An arginine flanked by histidines and acidic residues sat in the middle of the site, a largely helical face of an ABM domain-containing protein. All structures and binding effects described here were computed, and none was measured.

Target sequence: MSIEKLKPLRPLSRTDKPMSSSAAPSRFAVTPEPPYLIVTFASQRIIGEDDGYGEMAVQMGELAAKQPGYLGIESARDAEGFGITNSFWADEASIHAWKREVDHLVAQKLGRQKWYETYRVRIGRVERAYGFDAKSE

Starting minibinder, 94 residues: SSEEKYEELLEKYEDEFMEKQAALLDEQAKNEEYWDKFEKIMDKYGDKVYEPFGSEAIEEFYKEEEELMKKYFPEKFEEYSEIREKLFELYKQQ

Co-folded model of the target and the binder:
Amino acid sequence: MSIEKLKPLRPLSRTDKPMSSSAAPSRFAVTPEPPYLIVTFASQRIIGEDDGYGEMAVQMGELAAKQPGYLGIESARDAEGFGITNSFWADEASIHAWKREVDHLVAQKLGRQKWYETYRVRIGRVERAYGFDAKSE
Amino acid sequence: SSEEKYEELLEKYEDEFMEKQAALLDEQAKNEEYWDKFEKIMDKYGDKVYEPFGSEAIEEFYKEEEELMKKYFPEKFEEYSEIREKLFELYKQQ
Repeated sequence: MSIEKLKPLRPLSRTDKPMSSSAAPSRFAVTPEPPYLIVTFASQRIIGEDDGYGEMAVQMGELAAKQPGYLGIESARDAEGFGITNSFWADEASIHAWKREVDHLVAQKLGRQKWYETYRVRIGRVERAYGFDAKSE
Repeated sequence: SSEEKYEELLEKYEDEFMEKQAALLDEQAKNEEYWDKFEKIMDKYGDKVYEPFGSEAIEEFYKEEEELMKKYFPEKFEEYSEIREKLFELYKQQ
């Protein structure tokens, strides 16, 4: 594998400008112009009494937002516990670094506790993107 | 208050962790020999790198990866490892 495939697609930088809109924070990630990478995580939760999932999911989201190469996240979960999370990354090295940190945090906090019956992870390259906002110009 | 001190320390360690991790990643991106050897480790474990943490295979994979990082970037790996340990100890405290 050539080293160019693993180089960051965009310089790592801190996002220090809030959205200029007066609207409530959007559930939609604000990604740069393609190309970039997408990780999709589809899962079926093991539903039960308080198992710490909610707290850990918040901590993981906050840590992800600080990771080098992070470009955004979108997530939803239904009442039956099926959920989809899309996260967006500058390069494969950033995805791997994030996975390593998640794995260590989960091991440290949970031991052998399991949150999911089933999950699927897919990693892809976003070549084109477009959208629509009824209120934007 | 103790909650304010915890939050101040947490933010400090998270910022330092992000900085040290980014520095290590930058060194990795610049070193073709490191990447060649890392790819061989990835190939050795194949799909086992996606097993849940706690499996023997994923623990062995991370151990080999860390040994490779220590070999090529000993100072930056040590800095990253130290702040990571401090941060995760804070996460265990509430």

That arginine was target R100. In the starting model, binder helix 3 lay against it and its neighbours H96 and D103. Helix 1 ran past target L63 to P68, helix 2 reached target H96, and helix 4 covered target E101 to K109. Each round edited the incumbent, the best design up to that point.

Round 1 tried M18→F, and the variant was predicted to bind more strongly than the starting design. On binder helix 1, the methionine had rested against target K66 alone, whereas the phenylalanine spread across L63, K66, Q67 and P68. The broad ring probably covered this patch, including the carbon stems of its polar side chains, better than a thin, flexible chain could. The variant became the incumbent.

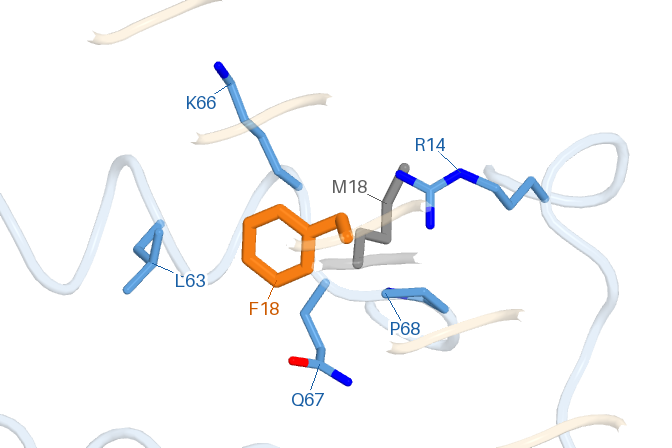
M18→F beside target L63, K66, Q67 and P68, with the old side chain in gray, the new one in orange and target residues in blue. Here and below, any dashes link polar atoms that lie close in one sampled model; only those that persist from model to model count as bonds in the text.

Round 2 set A22→E + Y62→V against the incumbent, which kept a large predicted advantage. On binder helix 3, Y62 had hydrogen-bonded to target K99 and D103 and leaned on R100 and D103. Valine, short and without a hydroxyl, touched only R100. On helix 1, position 22 traded target R14 for P68. The missing hydrogen bonds were a plausible cause, though the edits were not separated.

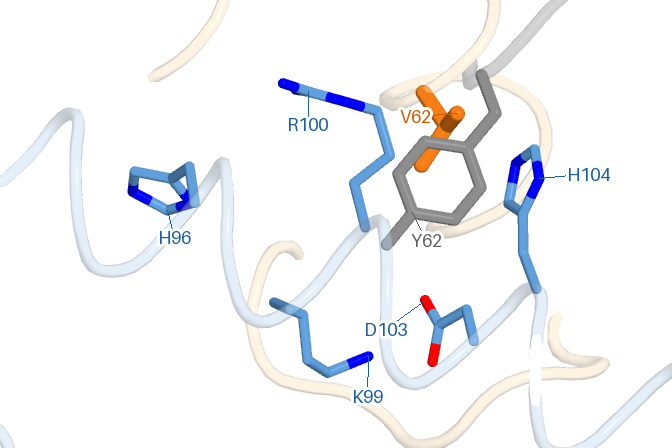
Y62→V with target H96, K99, R100, D103 and H104.

In round 3, E14→P + F53→D was predicted to weaken binding. Binder F53, in the loop before helix 3, had lain against target D103 and A107, and aspartate put a negative charge beside the acidic D103. Proline on helix 1 still touched target L63 but gave up the salt bridge to K66. Charge repulsion, the lost bridge and proline's poor fit in helices could each have contributed.

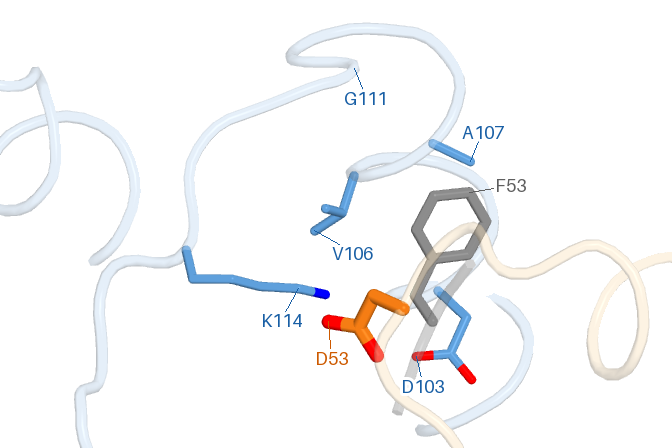
F53→D with target D103, V106, A107, G111 and K114.

The round 4 binder, carrying A29→W, underperformed the incumbent in modelled binding. Alanine on helix 1 had touched target R10 and P11, and tryptophan added K7 and P8. Elsewhere, binder F18 lost target P68 and binder E66 lost its salt bridge to target R100. The bulky ring may have gained its peripheral contacts at the expense of the central fit.

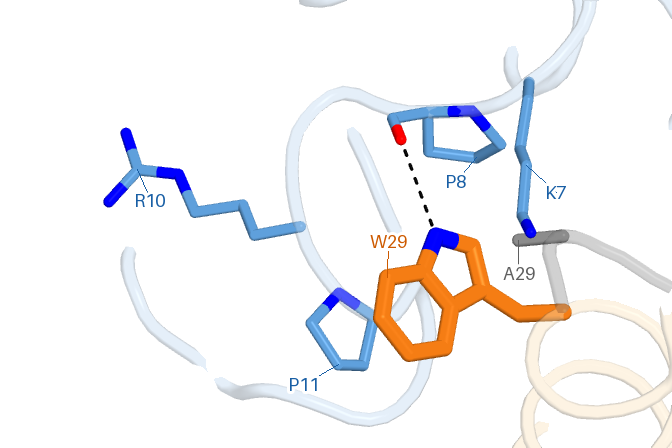
A29→W with target K7, P8, R10 and P11.

Placed in the incumbent in round 5, Y62→K + Y91→V shifted predicted binding unfavorably. The lysine left the tyrosine's partners, target K99, R100 and D103, for H104 and A107. On helix 4, position 91 moved from target L105 to Q59, and the binder as a whole shifted. Both tyrosines may have helped to seat it, but their shares could not be told apart.

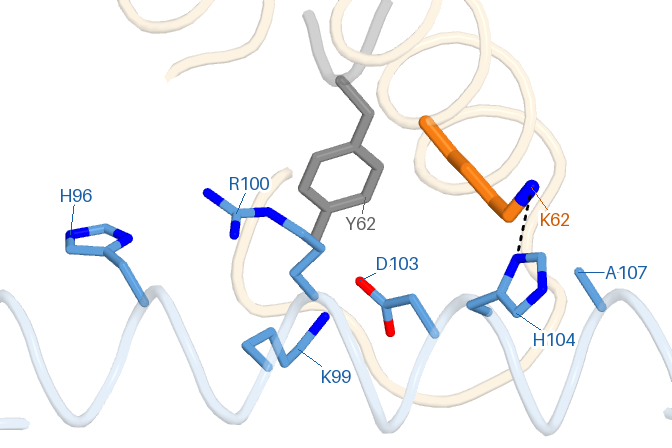
Y62→K with target K99, R100, D103, H104 and A107.

In round 6, the computed effect of Q21→L + F53→I was a reduction in binding. Binder Q21 on helix 1 had hydrogen-bonded to target Q67, while leucine, with no polar side-chain atoms, only grazed Q67 and R100. Isoleucine in the loop kept target D103 and A107 and added V106. The hydrogen bond was the visible loss, although removing the aromatic ring might also have mattered.

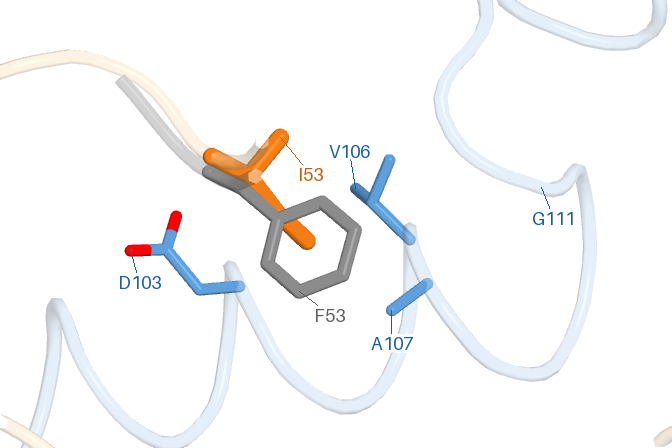
F53→I with target D103, V106, A107 and G111.

Round 7 tried E39→Q + E65→Y, and the modelled hold on the target was weaker than the incumbent's. Binder E65 on helix 3 had made a hydrogen bond to target H96 and a salt bridge to R100. Tyrosine still lay against H96 but made neither bond, suggesting that bulk was a poor substitute for a carboxylate. On helix 2, position 39 lost a faint contact with target K7, and binder F38 came away from target H96.

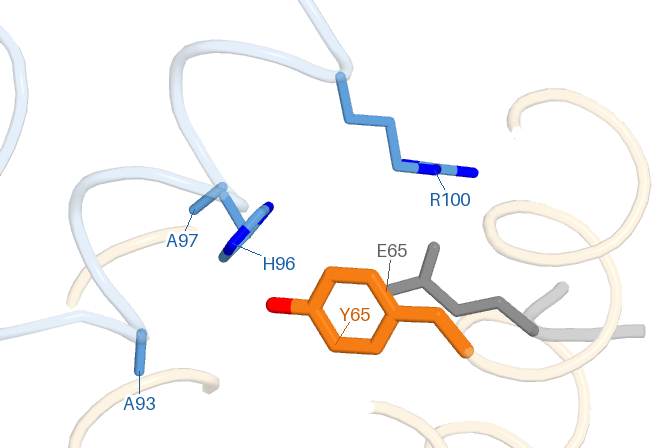
E65→Y with target A93, H96, A97 and R100.

Round 8 compared E56→P + E66→L with the incumbent, and a large predicted advantage went to the variant. Both edits lay on binder helix 3. Position 56 had no lasting target contact before or after, and position 66 exchanged a salt bridge with target R100 for a glancing touch, so the direct contacts did not explain the gain.

Elsewhere, binder F53 reached target V106, binder Y80 hydrogen-bonded to target R100, and binder R84 regained target H104. Proline may have steadied the start of the helix, or leucine may have helped its neighbours settle. Both edits were carried forward.

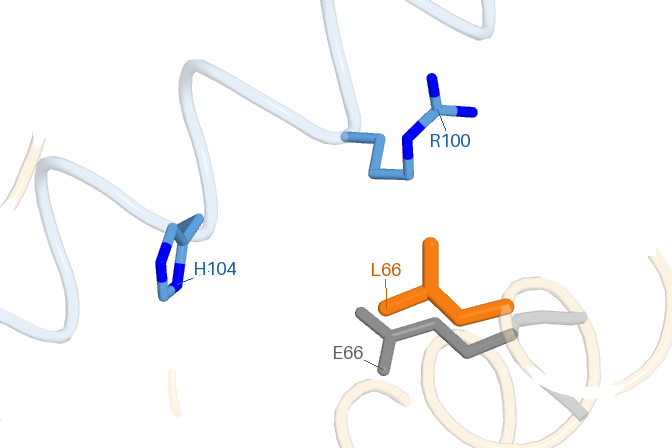
E66→L with target R100 and H104.

In round 9, Q21→M + R84→L was predicted to weaken binding sharply. Binder Q21 had been hydrogen-bonded to target Q67 and E101, and binder R84 on helix 4 had formed a salt bridge to E101 while resting on target H104. Methionine met only target R100, leucine found no stable partner, and the binder docked differently. The polar links to E101 had probably helped to set its orientation.

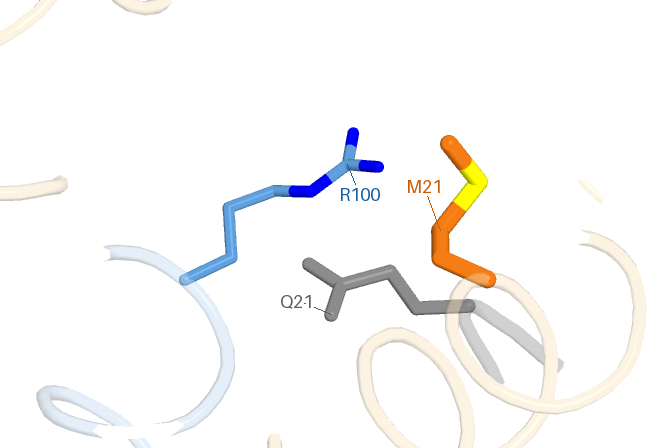
Q21→M with target R100, the old binder overlaid on the new pose.

The round 10 binder, with F17→Y + Y62→H, fell short of the incumbent in predicted binding. On helix 1, the new tyrosine stayed against target E101 and added a hydrogen bond to it. Histidine at 62 retained the contacts with target R100 and D103 but lost the hydrogen bond to K99, perhaps for lack of reach. Binder D15 also lost its salt bridge to target K66. Either edit could have been responsible.

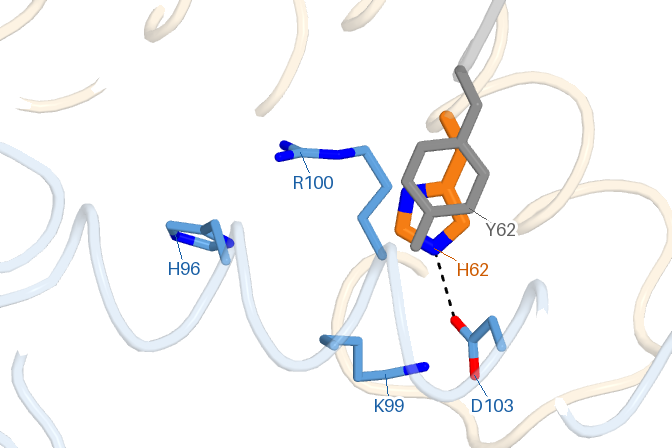
Y62→H with target H96, K99, R100 and D103.

Introduced in round 11, P56→Y left computed binding about where it was. Neither residue held a lasting contact with the target from this end of helix 3, and the nearby loop gained contacts while helix 1 lost some. Proline therefore seemed not to be essential here. The incumbent stayed, with P56.

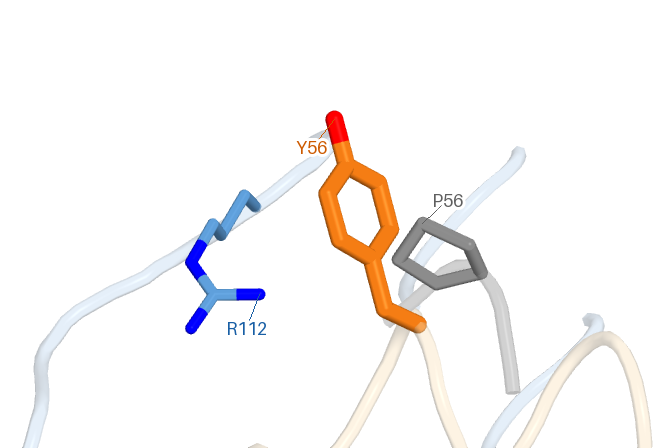
P56→Y with target R112.

In round 12, the predicted effect of E7→K + D26→E on binding was an improvement. Neither helix 1 position engaged the target steadily, before or after, so local contacts offered no explanation. Farther off, binder E39, M42 and P52 picked up target I3, M1 and Q113, respectively. An indirect effect through overall charge or helix stability was possible. The pair joined the incumbent.

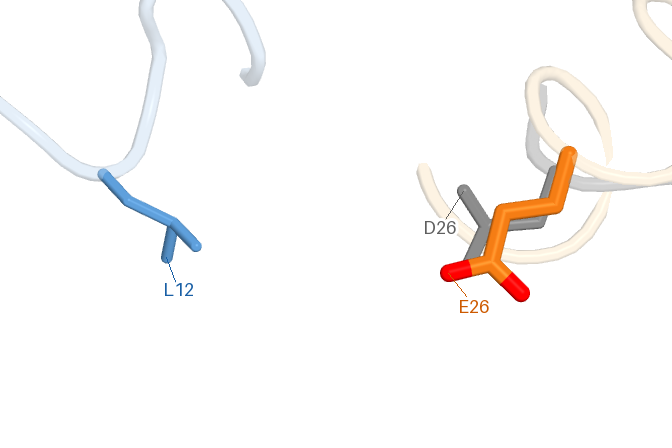
D26→E with target L12.

Round 13 tried Y62→N, and the variant was expected to bind far more weakly than the incumbent. Asparagine still touched target R100 and hydrogen-bonded to D103, but it lost the bond to K99 and the packing against D103. As a lone edit, it tied the loss to this position. Tyrosine apparently supplied both a broad surface and a distant polar tip, which a small amide could not.

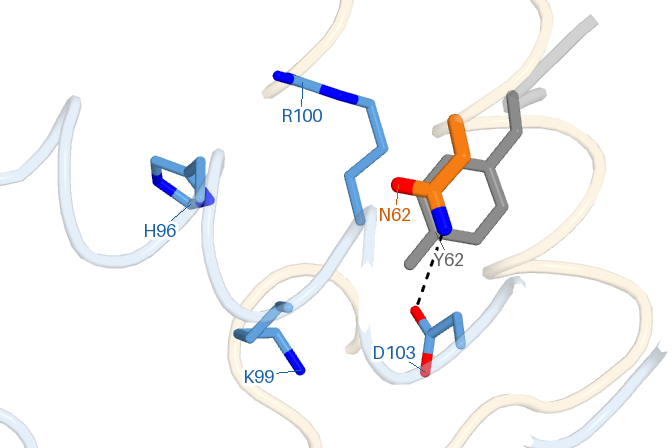
Y62→N with target H96, K99, R100 and D103.

Round 14 set E65→D against the incumbent, and the predicted advantage lay heavily with the incumbent. Aspartate preserved the salt bridge to target R100 but lost both the hydrogen bond and the packing with H96. The binder shifted, and its F38 also left that histidine. With the charge unchanged, glutamate's extra methylene was probably what let one side chain reach both target residues.

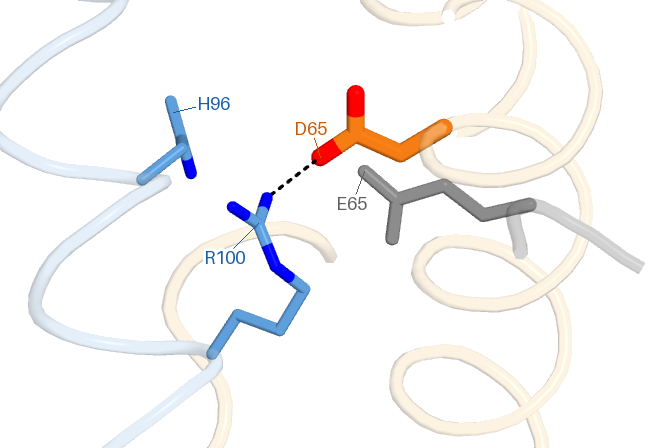
E65→D with target H96 and R100.

In round 15, F17→V + F18→A was predicted to weaken binding greatly. Valine maintained the contact with target E101, but alanine kept only K66 of the target patch from L63 to P68. The binder moved, and its E14 lost the salt bridge to target K66. Helix 1 seemed to need aromatic bulk here, in line with round 1, although the two removals were not tested separately.

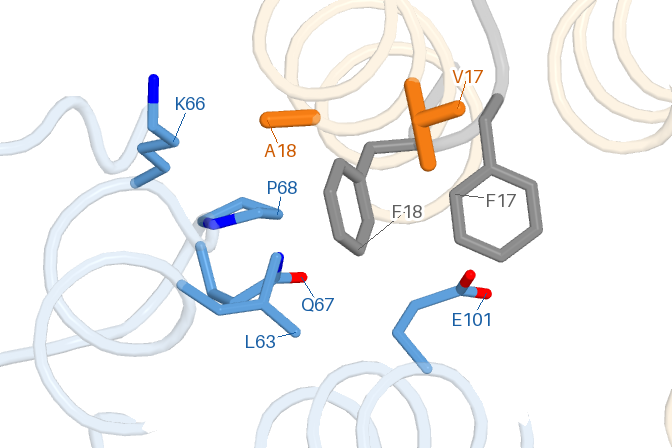
F17→V + F18→A with target L63, K66, Q67, P68 and E101.

The round 16 binder, carrying F53→L, trailed the incumbent in modelled binding. By then binder F53 was nestled among target D103, V106, L110, R112, Q113 and W115, with a hydrogen bond between its backbone and that of Q113. Leucine touched only target D103, V106 and A107 and lacked the backbone bond. Being hydrophobic was apparently insufficient without the ring's size and flat shape.

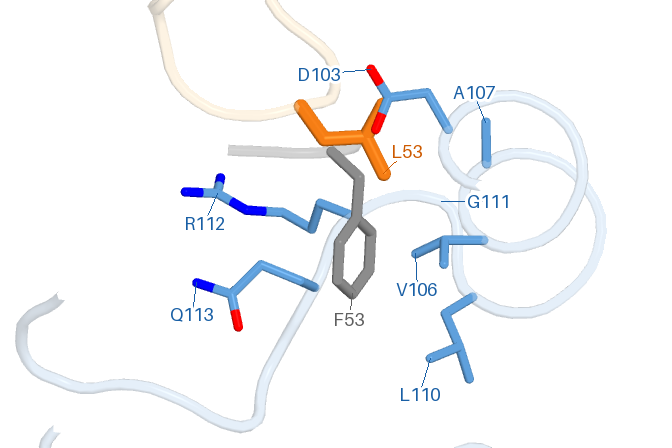
F53→L with target D103, V106, A107, L110, R112 and Q113.

Placed in the incumbent in round 17, L66→E shifted predicted binding strongly for the worse. Leucine had only brushed target R100, and the restored glutamate made no lasting contact, not even its former salt bridge. Binder L25, E39 and M42 lost target A93, I3 and M1, respectively. This reversal isolated one edit from round 8 and pointed to leucine as the likely source of that gain, possibly through packing within the binder.

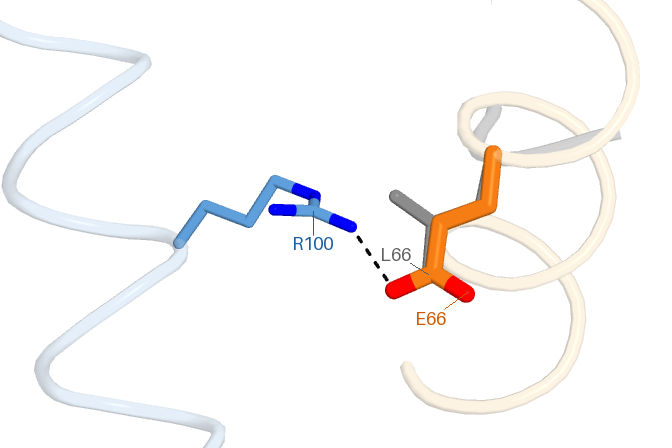
L66→E with target R100.

The best design overall was the incumbent from round 12, carrying E7→K + M18→F + D26→E + E56→P + E66→L. It was predicted to bind far better than the start, and its interface was modelled with confidence.

Final sequence: SSEEKYKELLEKYEDEFFEKQAALLEEQAKNEEYWDKFEKIMDKYGDKVYEPFGSPAIEEFYKEELELMKKYFPEKFEEYSEIREKLFELYKQQ

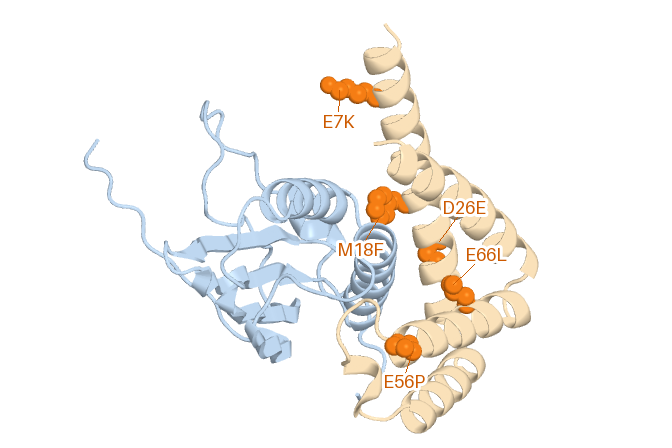
The whole final complex, with the target in pale blue, the binder in pale orange and side chains that differ from the start as orange spheres.

Against this target, the predictions favored a polar centre held between aromatic anchors. At the centre, binder position 62 did best as tyrosine, reaching target K99, R100 and D103, and position 65 as glutamate, long enough to span target H96 and R100. The anchors were binder F18, over target L63 to P68, and binder F53, against target V106, L110 and the following loop. Paired edits gave less direct support for keeping binder Q21 by target Q67 and binder R84 by target E101. Leucine was strongly preferred to glutamate at binder position 66, despite hardly meeting the target.

The predictions argued against shortening the central side chains, trading their hydrogen bonds for bulk or shrinking the aromatic anchors. They also disfavored tryptophan at binder position 29 and, less certainly, an acid beside target D103.